# Binder mutations against an actinomycete stress responsive protein

The target is a stress responsive protein from Actinomycetes, or possibly one domain of it.

Target sequence: MIYHHNRFTFKTTVTAQQREAALVSLRDQGESIDAVVRYVVGRDVGGEFEYGAVFLLDDLDGYWEYLMAPAHAHTDRIGLPLLESFVSYDTTDSDDPDIAQKIADLHARRYAGDPALTKLVAELPSYTGSSAPTSTHPGSAHWPEGEAGPRPRP

Its site includes an acid-rich helix and loop from Asp28 to Val36, a strand from Val37 to Tyr39, and a helical surface bearing Glu65, Met68, Pro70, His74 and Arg77. The binder is a 93-residue miniprotein.

Starting sequence: SRAAEREAARERRRARRRAAIEASARGDTGGYGVNYTPASVAKKMYYTAELLEYQINSPNPNLDRIEDLILEYIDLREDLIEAIELFNEAAGQ

Computed backbone of the complex, before any changes:
């Protein structure tokens, strides 16, 4: 299982209507993306952010399906421009010693295929965590020139 | 081939979606509110169509991506009809 975390804070100029639209779009991801087993969208209680969203995914195939899902693309277009700060990372019970690299390869593949998304992400004032591109993420290893997404199932 | 891999991924998504529709019609939703109701299938269709329009209007359209979205939309149409039928049957108890 892979728990995909998103924690974020809106810019002070964002209206209540814009904030609600972004939060609704995250709930729509959980309701409409087949790969999402369970989800939570709500306040980031006790942390450094205003809100959080967690999506539960079965495996790397589900992770890639989530990344490429139309509802996720929608949230990126309407939501990313509203954010002052954003962190995205994963928690997993996988015993695969290469799981972190395999997840990183999925993100690299997604960014390589989508220049508009790469631009949106580059314009974020603060984006950290393992899901961020290495050019904007201090301390990350270089993104490898990776294969296409995971092919673990013969 | 890449085409065969995309087809296999599409078949897996559809199989999972159909199972979830059947479980949701029985009232077996599994917790965090992931429901495959007729409304949720229609929502999937909406976002699929929105992304398709966005891709068509891109200065560098990805034809494989466009084809995948079209095929997904066709599958969702069939799944919507099935979801409506299953939910109507469940409500008729």
């Amino acid at each position: 299982m892979i728990y995909h975390h998103n924690r974020f804070t809106f810019k002070t100029t964002v209206t209540a209507q814009q904030r609600e639209a972004a939060l609704v779009s995250l709930r729509d991801q959980g309701e409409s993306i087949d790969a999402v087993v369970r989800y939570v969208v709500g306040r980031d209680v006790g942390g450094e952010f205003e809100y959080g969203a967690v999506f539960l995914l079965d495996d790397l195939d589900g992770y890639w399906e989530y990344l490429m899902a139309p509802a996720h693309a929608h949230t990126d277009r309407i939501g990313l421009p509203l954010l002052e700060s954003f962190v995205s990372y994963d928690t997993t019970d996988s015993d695969d010693p290469d799981i972190a690299q395999k997840i990183a390869d999925l993100h690299a593949r997604r960014y390589a295929g989508d220049p508009a998304l790469t631009k949106l992400v580059a314009e974020l004032p603060s984006y950290t965590g393992s899901s961020a591109p290495t050019s904007t993420h201090p301390g990350s290893a270089h993104w490898p020139e990776g294969e296409a997404g995971p092919r673990p199932r013969p | 081939s890449r085409a065969a891999e995309r087809e296999a991924a599409r078949e897996r998504r559809r199989a999972r979606r159909r199972a979830a529709i059947e479980a949701s019609a029985r009232g077996d939703t599994g917790g965090y509110g992931v429901n495959y109701t007729p409304a949720s299938v229609a929502k999937k269709m909406y976002y699929t169509a929105e992304l398709l329009e966005y891709q068509i209007n891109s200065p560098n359209p990805n034809l494989d991506r466009i084809e995948d979205l079209i095929l997904e939309y066709i599958d969702l149409r069939e799944d919507l009809i099935e979801a409506i039928e299953l939910f109507n049957e469940a409500a008729g108890q």

All structures and binding effects here are computed rather than measured. Each variant is built from and compared with the working design, the best binder so far, and its mutations are kept only if it improves on that design.

## 1. p.Lys43Arg and p.Glu50Arg

In the binder's second helix, Lys43 forms a salt bridge with target Asp28, while Glu50 pairs with target Arg77 and hydrogen-bonds to target His74. True or false: these mutations are predicted to favor binding.

False; they strongly disfavor it, and no reliable pose emerges. Arg50 may repel target Arg77, but neither mutation is tested alone.

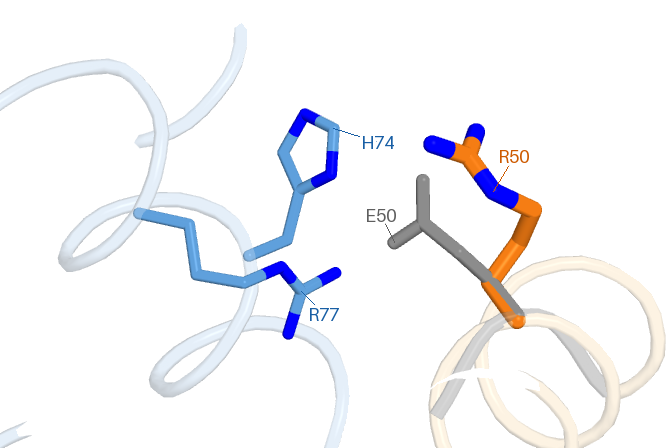
p.Glu50Arg on the earlier pose, with the old side chain gray, the new one orange, and target His74 and Arg77 blue. These views use one predicted model apiece and draw its polar contacts as dashes; the description keeps to bonds found in a majority of the models.

## 2. p.Ala20Arg and p.Tyr36Phe

Ala20, in the binder's first helix, has no steady target contact. Binder loop residue Tyr36 lies against target Asp34 and hydrogen-bonds to it. Is this variant expected to hold on as well as before?

Yes, and far better, so it becomes the working design. Phe36 keeps the packing without the hydrogen bond, and Arg20 finds no steady partner. Extra positive charge may suit the acidic site, but the contacts do not reveal which mutation helps.

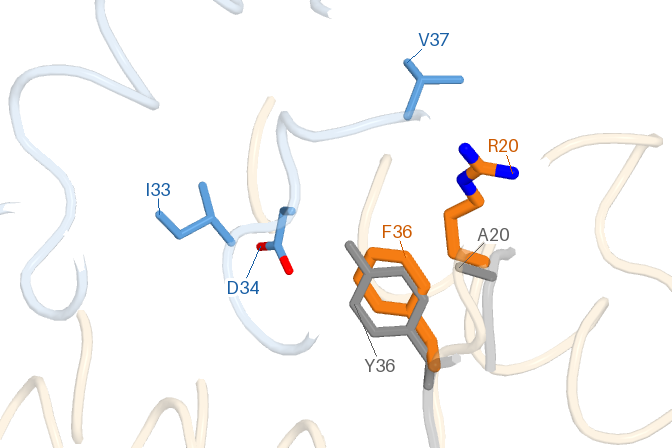
p.Tyr36Phe and p.Ala20Arg with target Ile33, Asp34 and Val37.

## 3. p.Arg20Glu

Binder Arg20 has no lasting target contact at this stage. Is the glutamate variant a stronger binder in the prediction?

No, far weaker. Glu20 also lacks a partner, yet the pose shifts. Direct contacts do not explain this; longer-range repulsion from the target's acids might.

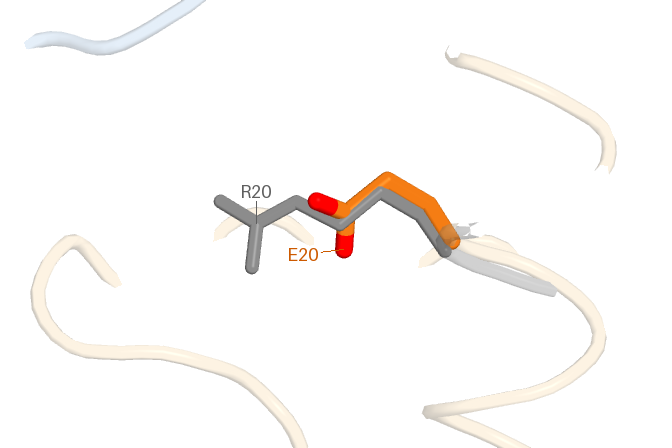
p.Arg20Glu, with the old binder overlaid on the new pose and no target residue near enough to draw.

## 4. p.Tyr54Glu and p.Arg65His

Binder Tyr54, in the second helix, rests on target Arg77. Binder Arg65, in the third, hydrogen-bonds to the backbone of target Met68. Do the mutations make the modelled association less stable?

No, stability is about the same. Glu54 forms a salt bridge with target Arg77, while His65 loses contact. Gain and loss may cancel, or both may be small.

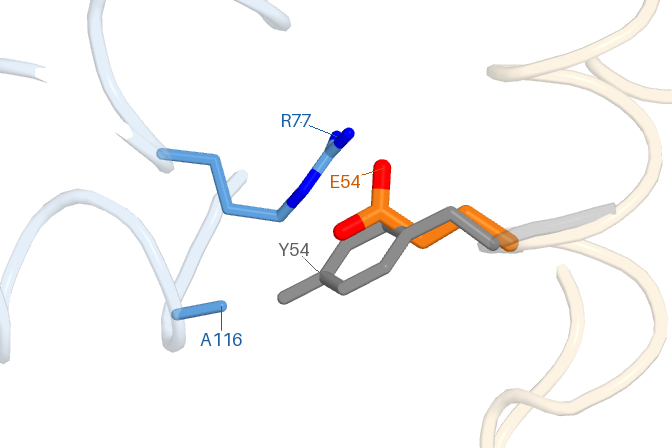
p.Tyr54Glu with target Arg77 and Ala116.

## 5. p.Lys43Glu

Binder Lys43 lies against target Ser32 as well as pairing with target Asp28. Does reversing its charge improve predicted binding?

No, it binds far worse, with no dependable pose. Glutamate probably turns the attraction to target Asp28 into repulsion.

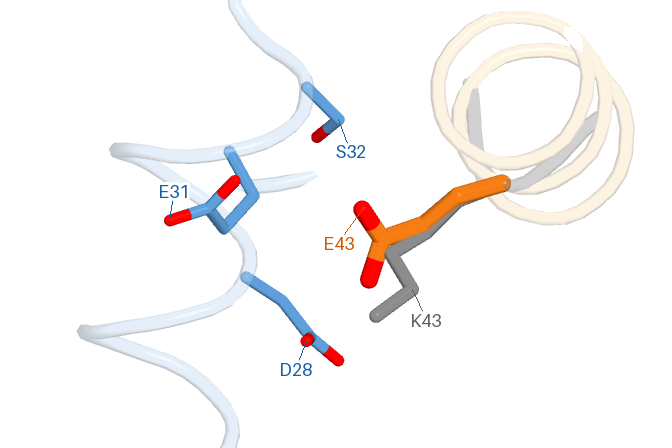
p.Lys43Glu on the earlier pose, with target Asp28, Glu31 and Ser32.

## 6. p.Phe36Tyr and p.Lys43Ala

Binder Phe36 rests on target Asp34, and binder Lys43 bridges to target Asp28. True or false: this pair of mutations would favor binding in the model.

False; it heavily disfavors binding, and the binder cannot be placed with confidence. The lost lysine is the likelier cause, since the starting design docks with Tyr36, though both mutations may contribute.

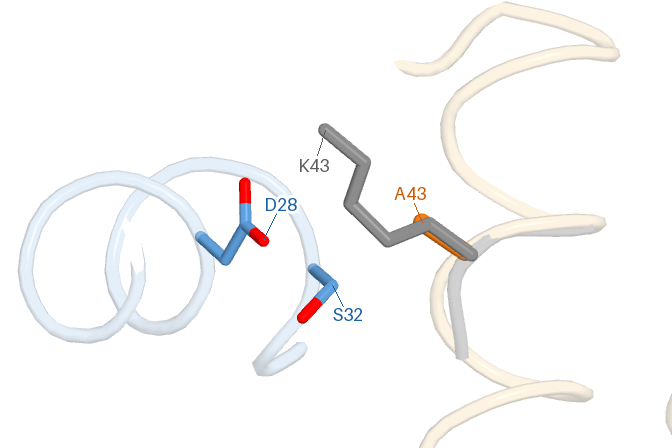
p.Lys43Ala on the earlier pose, with target Asp28 and Ser32.

## 7. p.Gly33Asn

Binder loop residue Gly33 grazes target Val37 and Arg38. Is the variant predicted to hold on as well as before?

Yes, about as well. Asn33 settles against target Arg38, so there seems to be room for a side chain but little reward.

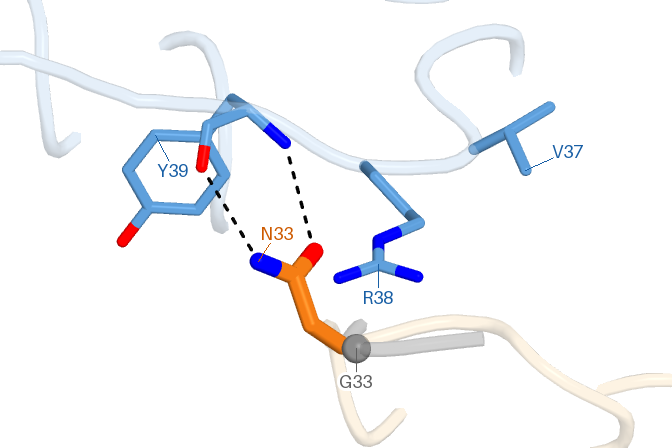
p.Gly33Asn with target Val37, Arg38 and Tyr39.

## 8. p.Ser40Arg and p.Arg65Tyr

Ser40, in the binder's second helix, lightly touches target Glu31 and Ser32. Binder Arg65 bonds to the backbone of target Met68. Is this variant computed to bind more strongly than the working design?

No, much more weakly. Arg40 gains a salt bridge with target Glu31 and Tyr65 leans on target Met68, so the contacts leave the loss unexplained.

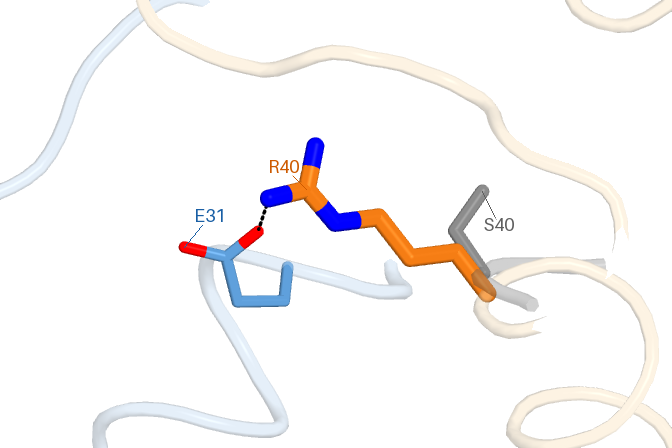
p.Ser40Arg with target Glu31.

## 9. p.Arg65Phe

Here binder Arg65, the hydrogen-bond partner of target Met68, changes alone. Does phenylalanine make the predicted association less stable?

No, stability is about the same. Phe65 only brushes that methionine, suggesting that the hydrogen bond contributes little.

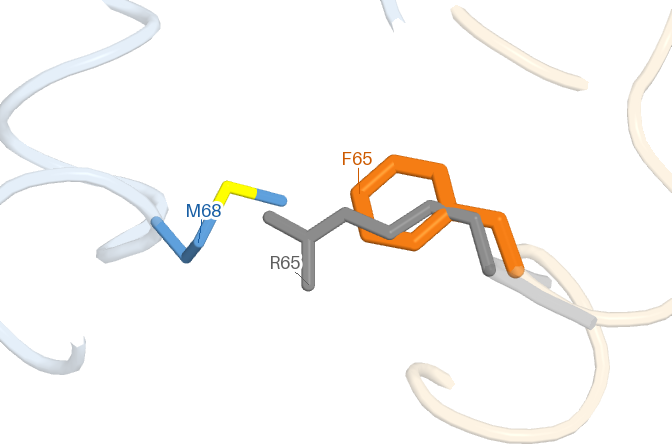
p.Arg65Phe with target Met68.

## 10. p.Lys44Ala

Lys44, in the binder's second helix, lies against target Ser32 and Asp34, bonding to the serine's backbone and forming a salt bridge with the aspartate. Does alanine make for better modelled binding?

Yes, binding goes up, and this becomes the working design. Ala44 scarcely reaches target Ser32. Binder Arg16 replaces binder Arg17 in a salt bridge with target Asp34, binder Arg13 pairs with target Glu65, and binder Glu72 no longer sits near the like charge of target Asp34. The small side chain may permit a better overall arrangement of charges.

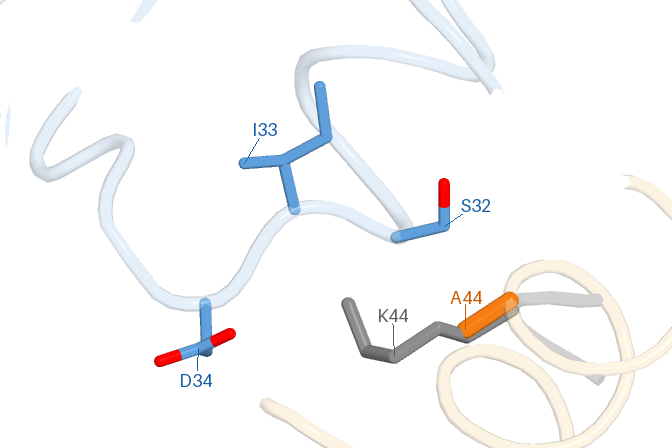
p.Lys44Ala with target Ser32, Ile33 and Asp34.

## 11. p.Arg13His

Arg13, in the binder's first helix, forms a salt bridge with target Glu65. True or false: histidine is expected to favor binding.

False; binding is essentially unaffected. His13 hydrogen-bonds to target Asp34 and Glu65, while binder Arg16 switches its pairing to target Asp59 and Glu65. This network seems able to trade partners.

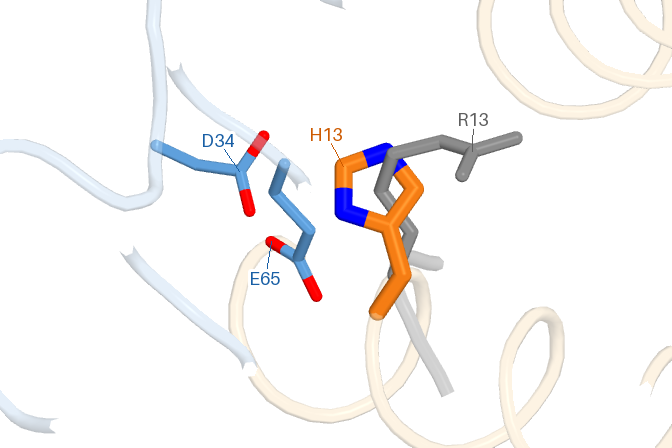
p.Arg13His with target Asp34 and Glu65.

## 12. p.Tyr32Arg and p.Phe36Val

In the binder's loop, Tyr32 covers target Val36 and Val37, and Phe36 covers target Ser32 and Asp34. Does the modelled variant hold on as well as before?

No, it holds on less well. Arg32 makes a backbone hydrogen bond with target Arg38, and the new valine hardly reaches target Asp34. Lost aromatic packing at either position could be responsible.

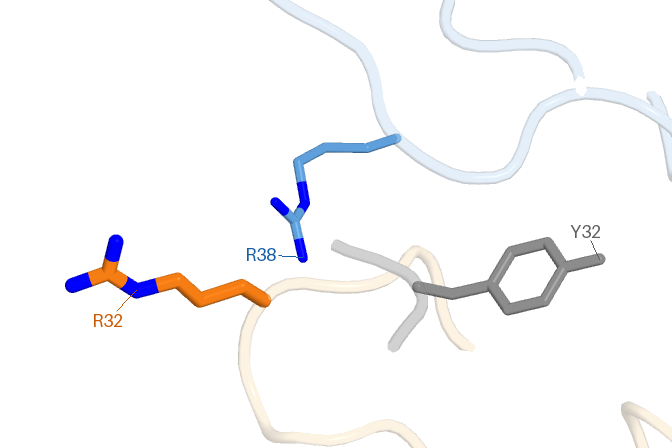
p.Tyr32Arg with target Arg38, the old binder overlaid on the new pose.

## 13. p.Thr48Val

Thr48, in the binder's second helix, skims target Pro70. Is the valine variant predicted to be a stronger binder?

No, roughly equivalent. Val48 fits against the proline, but the added nonpolar contact is apparently too small to matter.

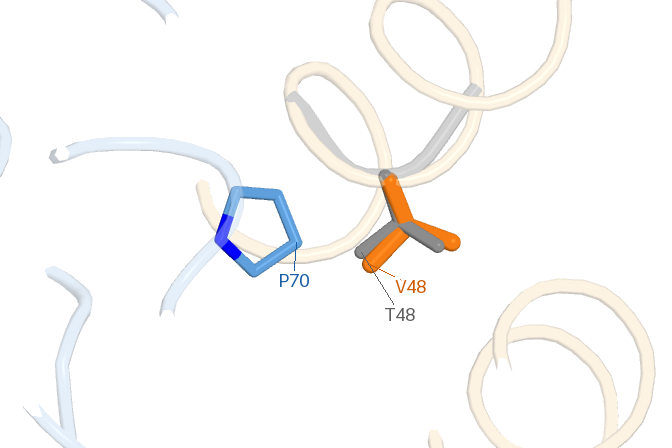
p.Thr48Val with target Pro70.

## 14. p.Leu51Glu

One turn along, binder Leu51 sits against target Pro70 and Ala73. Does glutamate make the computed association less stable?

No, stability is much the same. Glu51 still touches the proline and adds a salt bridge with target Arg77, which may offset the lost packing.

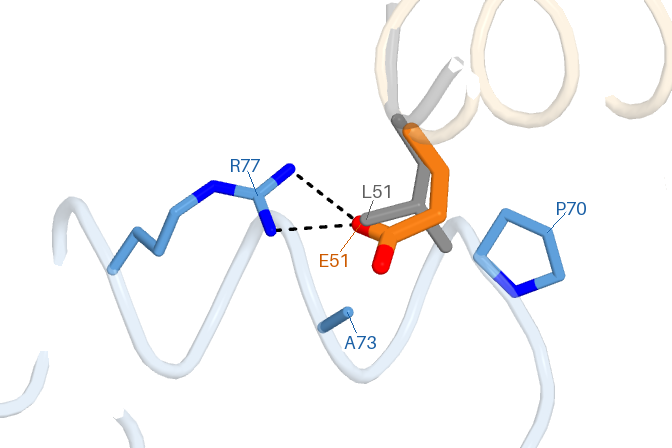
p.Leu51Glu with target Pro70, Ala73 and Arg77.

## 15. p.Arg16Val and p.Arg17Glu

Both arginines, in the binder's first helix, touch target Asp34. Arg16 forms a salt bridge with it and also contacts target Ala35. Do these mutations improve predicted binding?

No, it binds far worse. Neither new residue keeps a steady contact, the pose shifts, and binder Arg20 loses the hydrogen bonds it now makes to the backbone of target Asp34 and Val36. A less positive helix probably suits this acidic patch poorly.

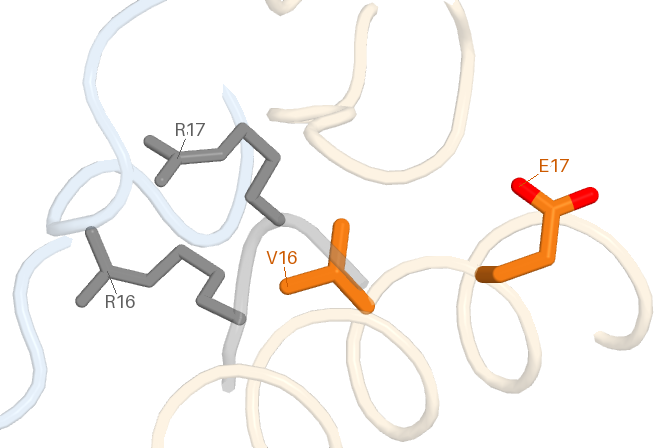
p.Arg16Val and p.Arg17Glu, with the old binder overlaid on the new pose and no target residue near enough to draw.

## 16. p.Tyr32Gln and p.Lys43His

Binder Tyr32 lies on target Val36 and Val37, and binder Lys43 pairs with target Asp28. True or false: these mutations would favor computed binding.

False; they greatly disfavor it, leaving no trustworthy pose. Mostly uncharged histidine is probably a poor substitute for lysine, although losing the tyrosine may also count.

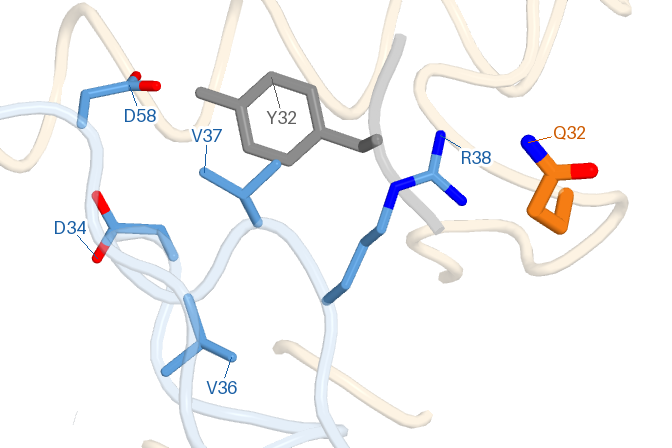
p.Tyr32Gln on the earlier pose, with target Asp34, Val36, Val37, Arg38 and Asp58.

## 17. p.Arg16Met

Binder Arg16 touches target Ala35 and pairs with target Asp34. Is the methionine variant expected to hold on as well as before?

No, it holds on less well. Met16 still lies against the aspartate, but the salt bridge passes to binder Arg17, and binder Glu72 again sits near that acid. Position 16 seems to need charge as well as length.

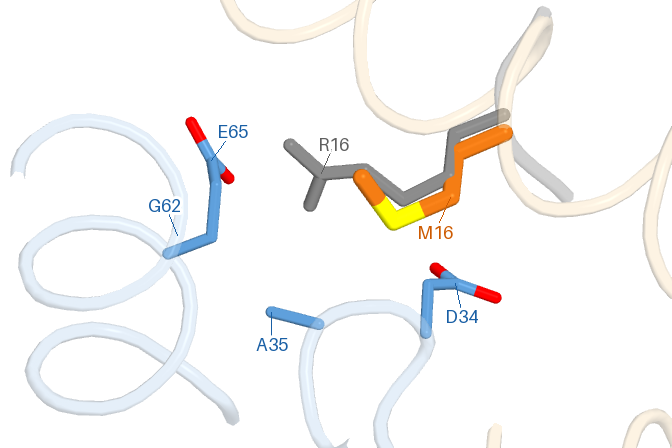
p.Arg16Met with target Asp34, Ala35, Gly62 and Glu65.

## 18. p.Arg13Tyr and p.Arg17Lys

Binder Arg13 pairs with target Glu65, and binder Arg17 rests on target Asp34. Is this variant a stronger binder in the model?

No, far weaker. Tyr13 makes only glancing contact. Lys17 bridges to target Asp34, but binder Arg16 loses its own bridge there, and binder Gly33 loses its backbone hydrogen bond with target Val37. These knock-on losses may explain the drop, and either mutation could cause them.

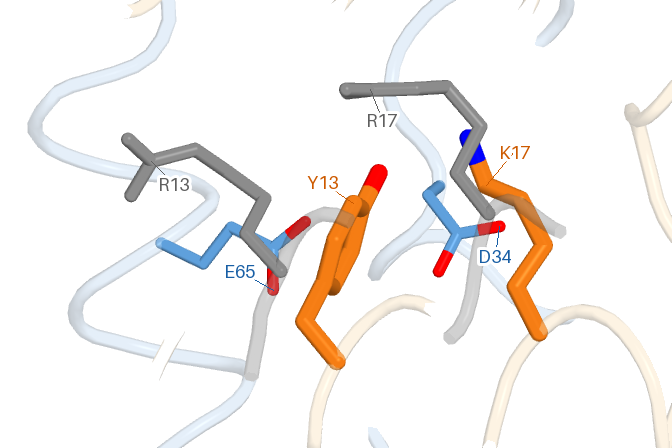
p.Arg13Tyr and p.Arg17Lys with target Asp34 and Glu65.

## What does this target want from a binder?

The best design overall is variant 10, which carries p.Ala20Arg, p.Tyr36Phe and p.Lys44Ala. It is predicted to bind far better than the start, with a confidently modelled interface.

Final sequence: SRAAEREAARERRRARRRARIEASARGDTGGYGVNFTPASVAKAMYYTAELLEYQINSPNPNLDRIEDLILEYIDLREDLIEAIELFNEAAGQ

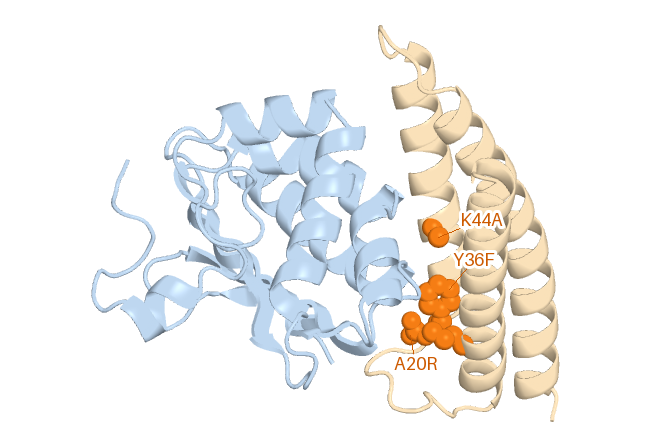
The final complex, with the target pale blue, the binder pale orange and the side chains that differ from the start as orange spheres.

The predictions favor well-placed positive charge on the binder: Lys43 against target Asp28, Arg16 against target Asp34, and Arg20 by the neighboring target backbone. Every variant lacking Lys43 loses a reliable pose, though only glutamate is tested alone. They also favor small alanine at binder position 44 and, on the evidence of paired mutations, aromatic Tyr32 and Phe36 in the binder's loop.

Binder Tyr47 spans target Asp28, Pro70, Ala71 and His74, and binder Glu50 engages target His74 and Arg77, but neither is tested on its own. Binder positions 33, 48, 51 and 65 tolerate the single mutations tried, and position 13 accepts histidine.

The predictions argue against acids at binder positions 20 and 43, and against removing the charge at 16. They also caution against judging by salt bridges alone: variants that add one at 40, 51 or 54 gain nothing, while giving one up at 44 improves modelled binding.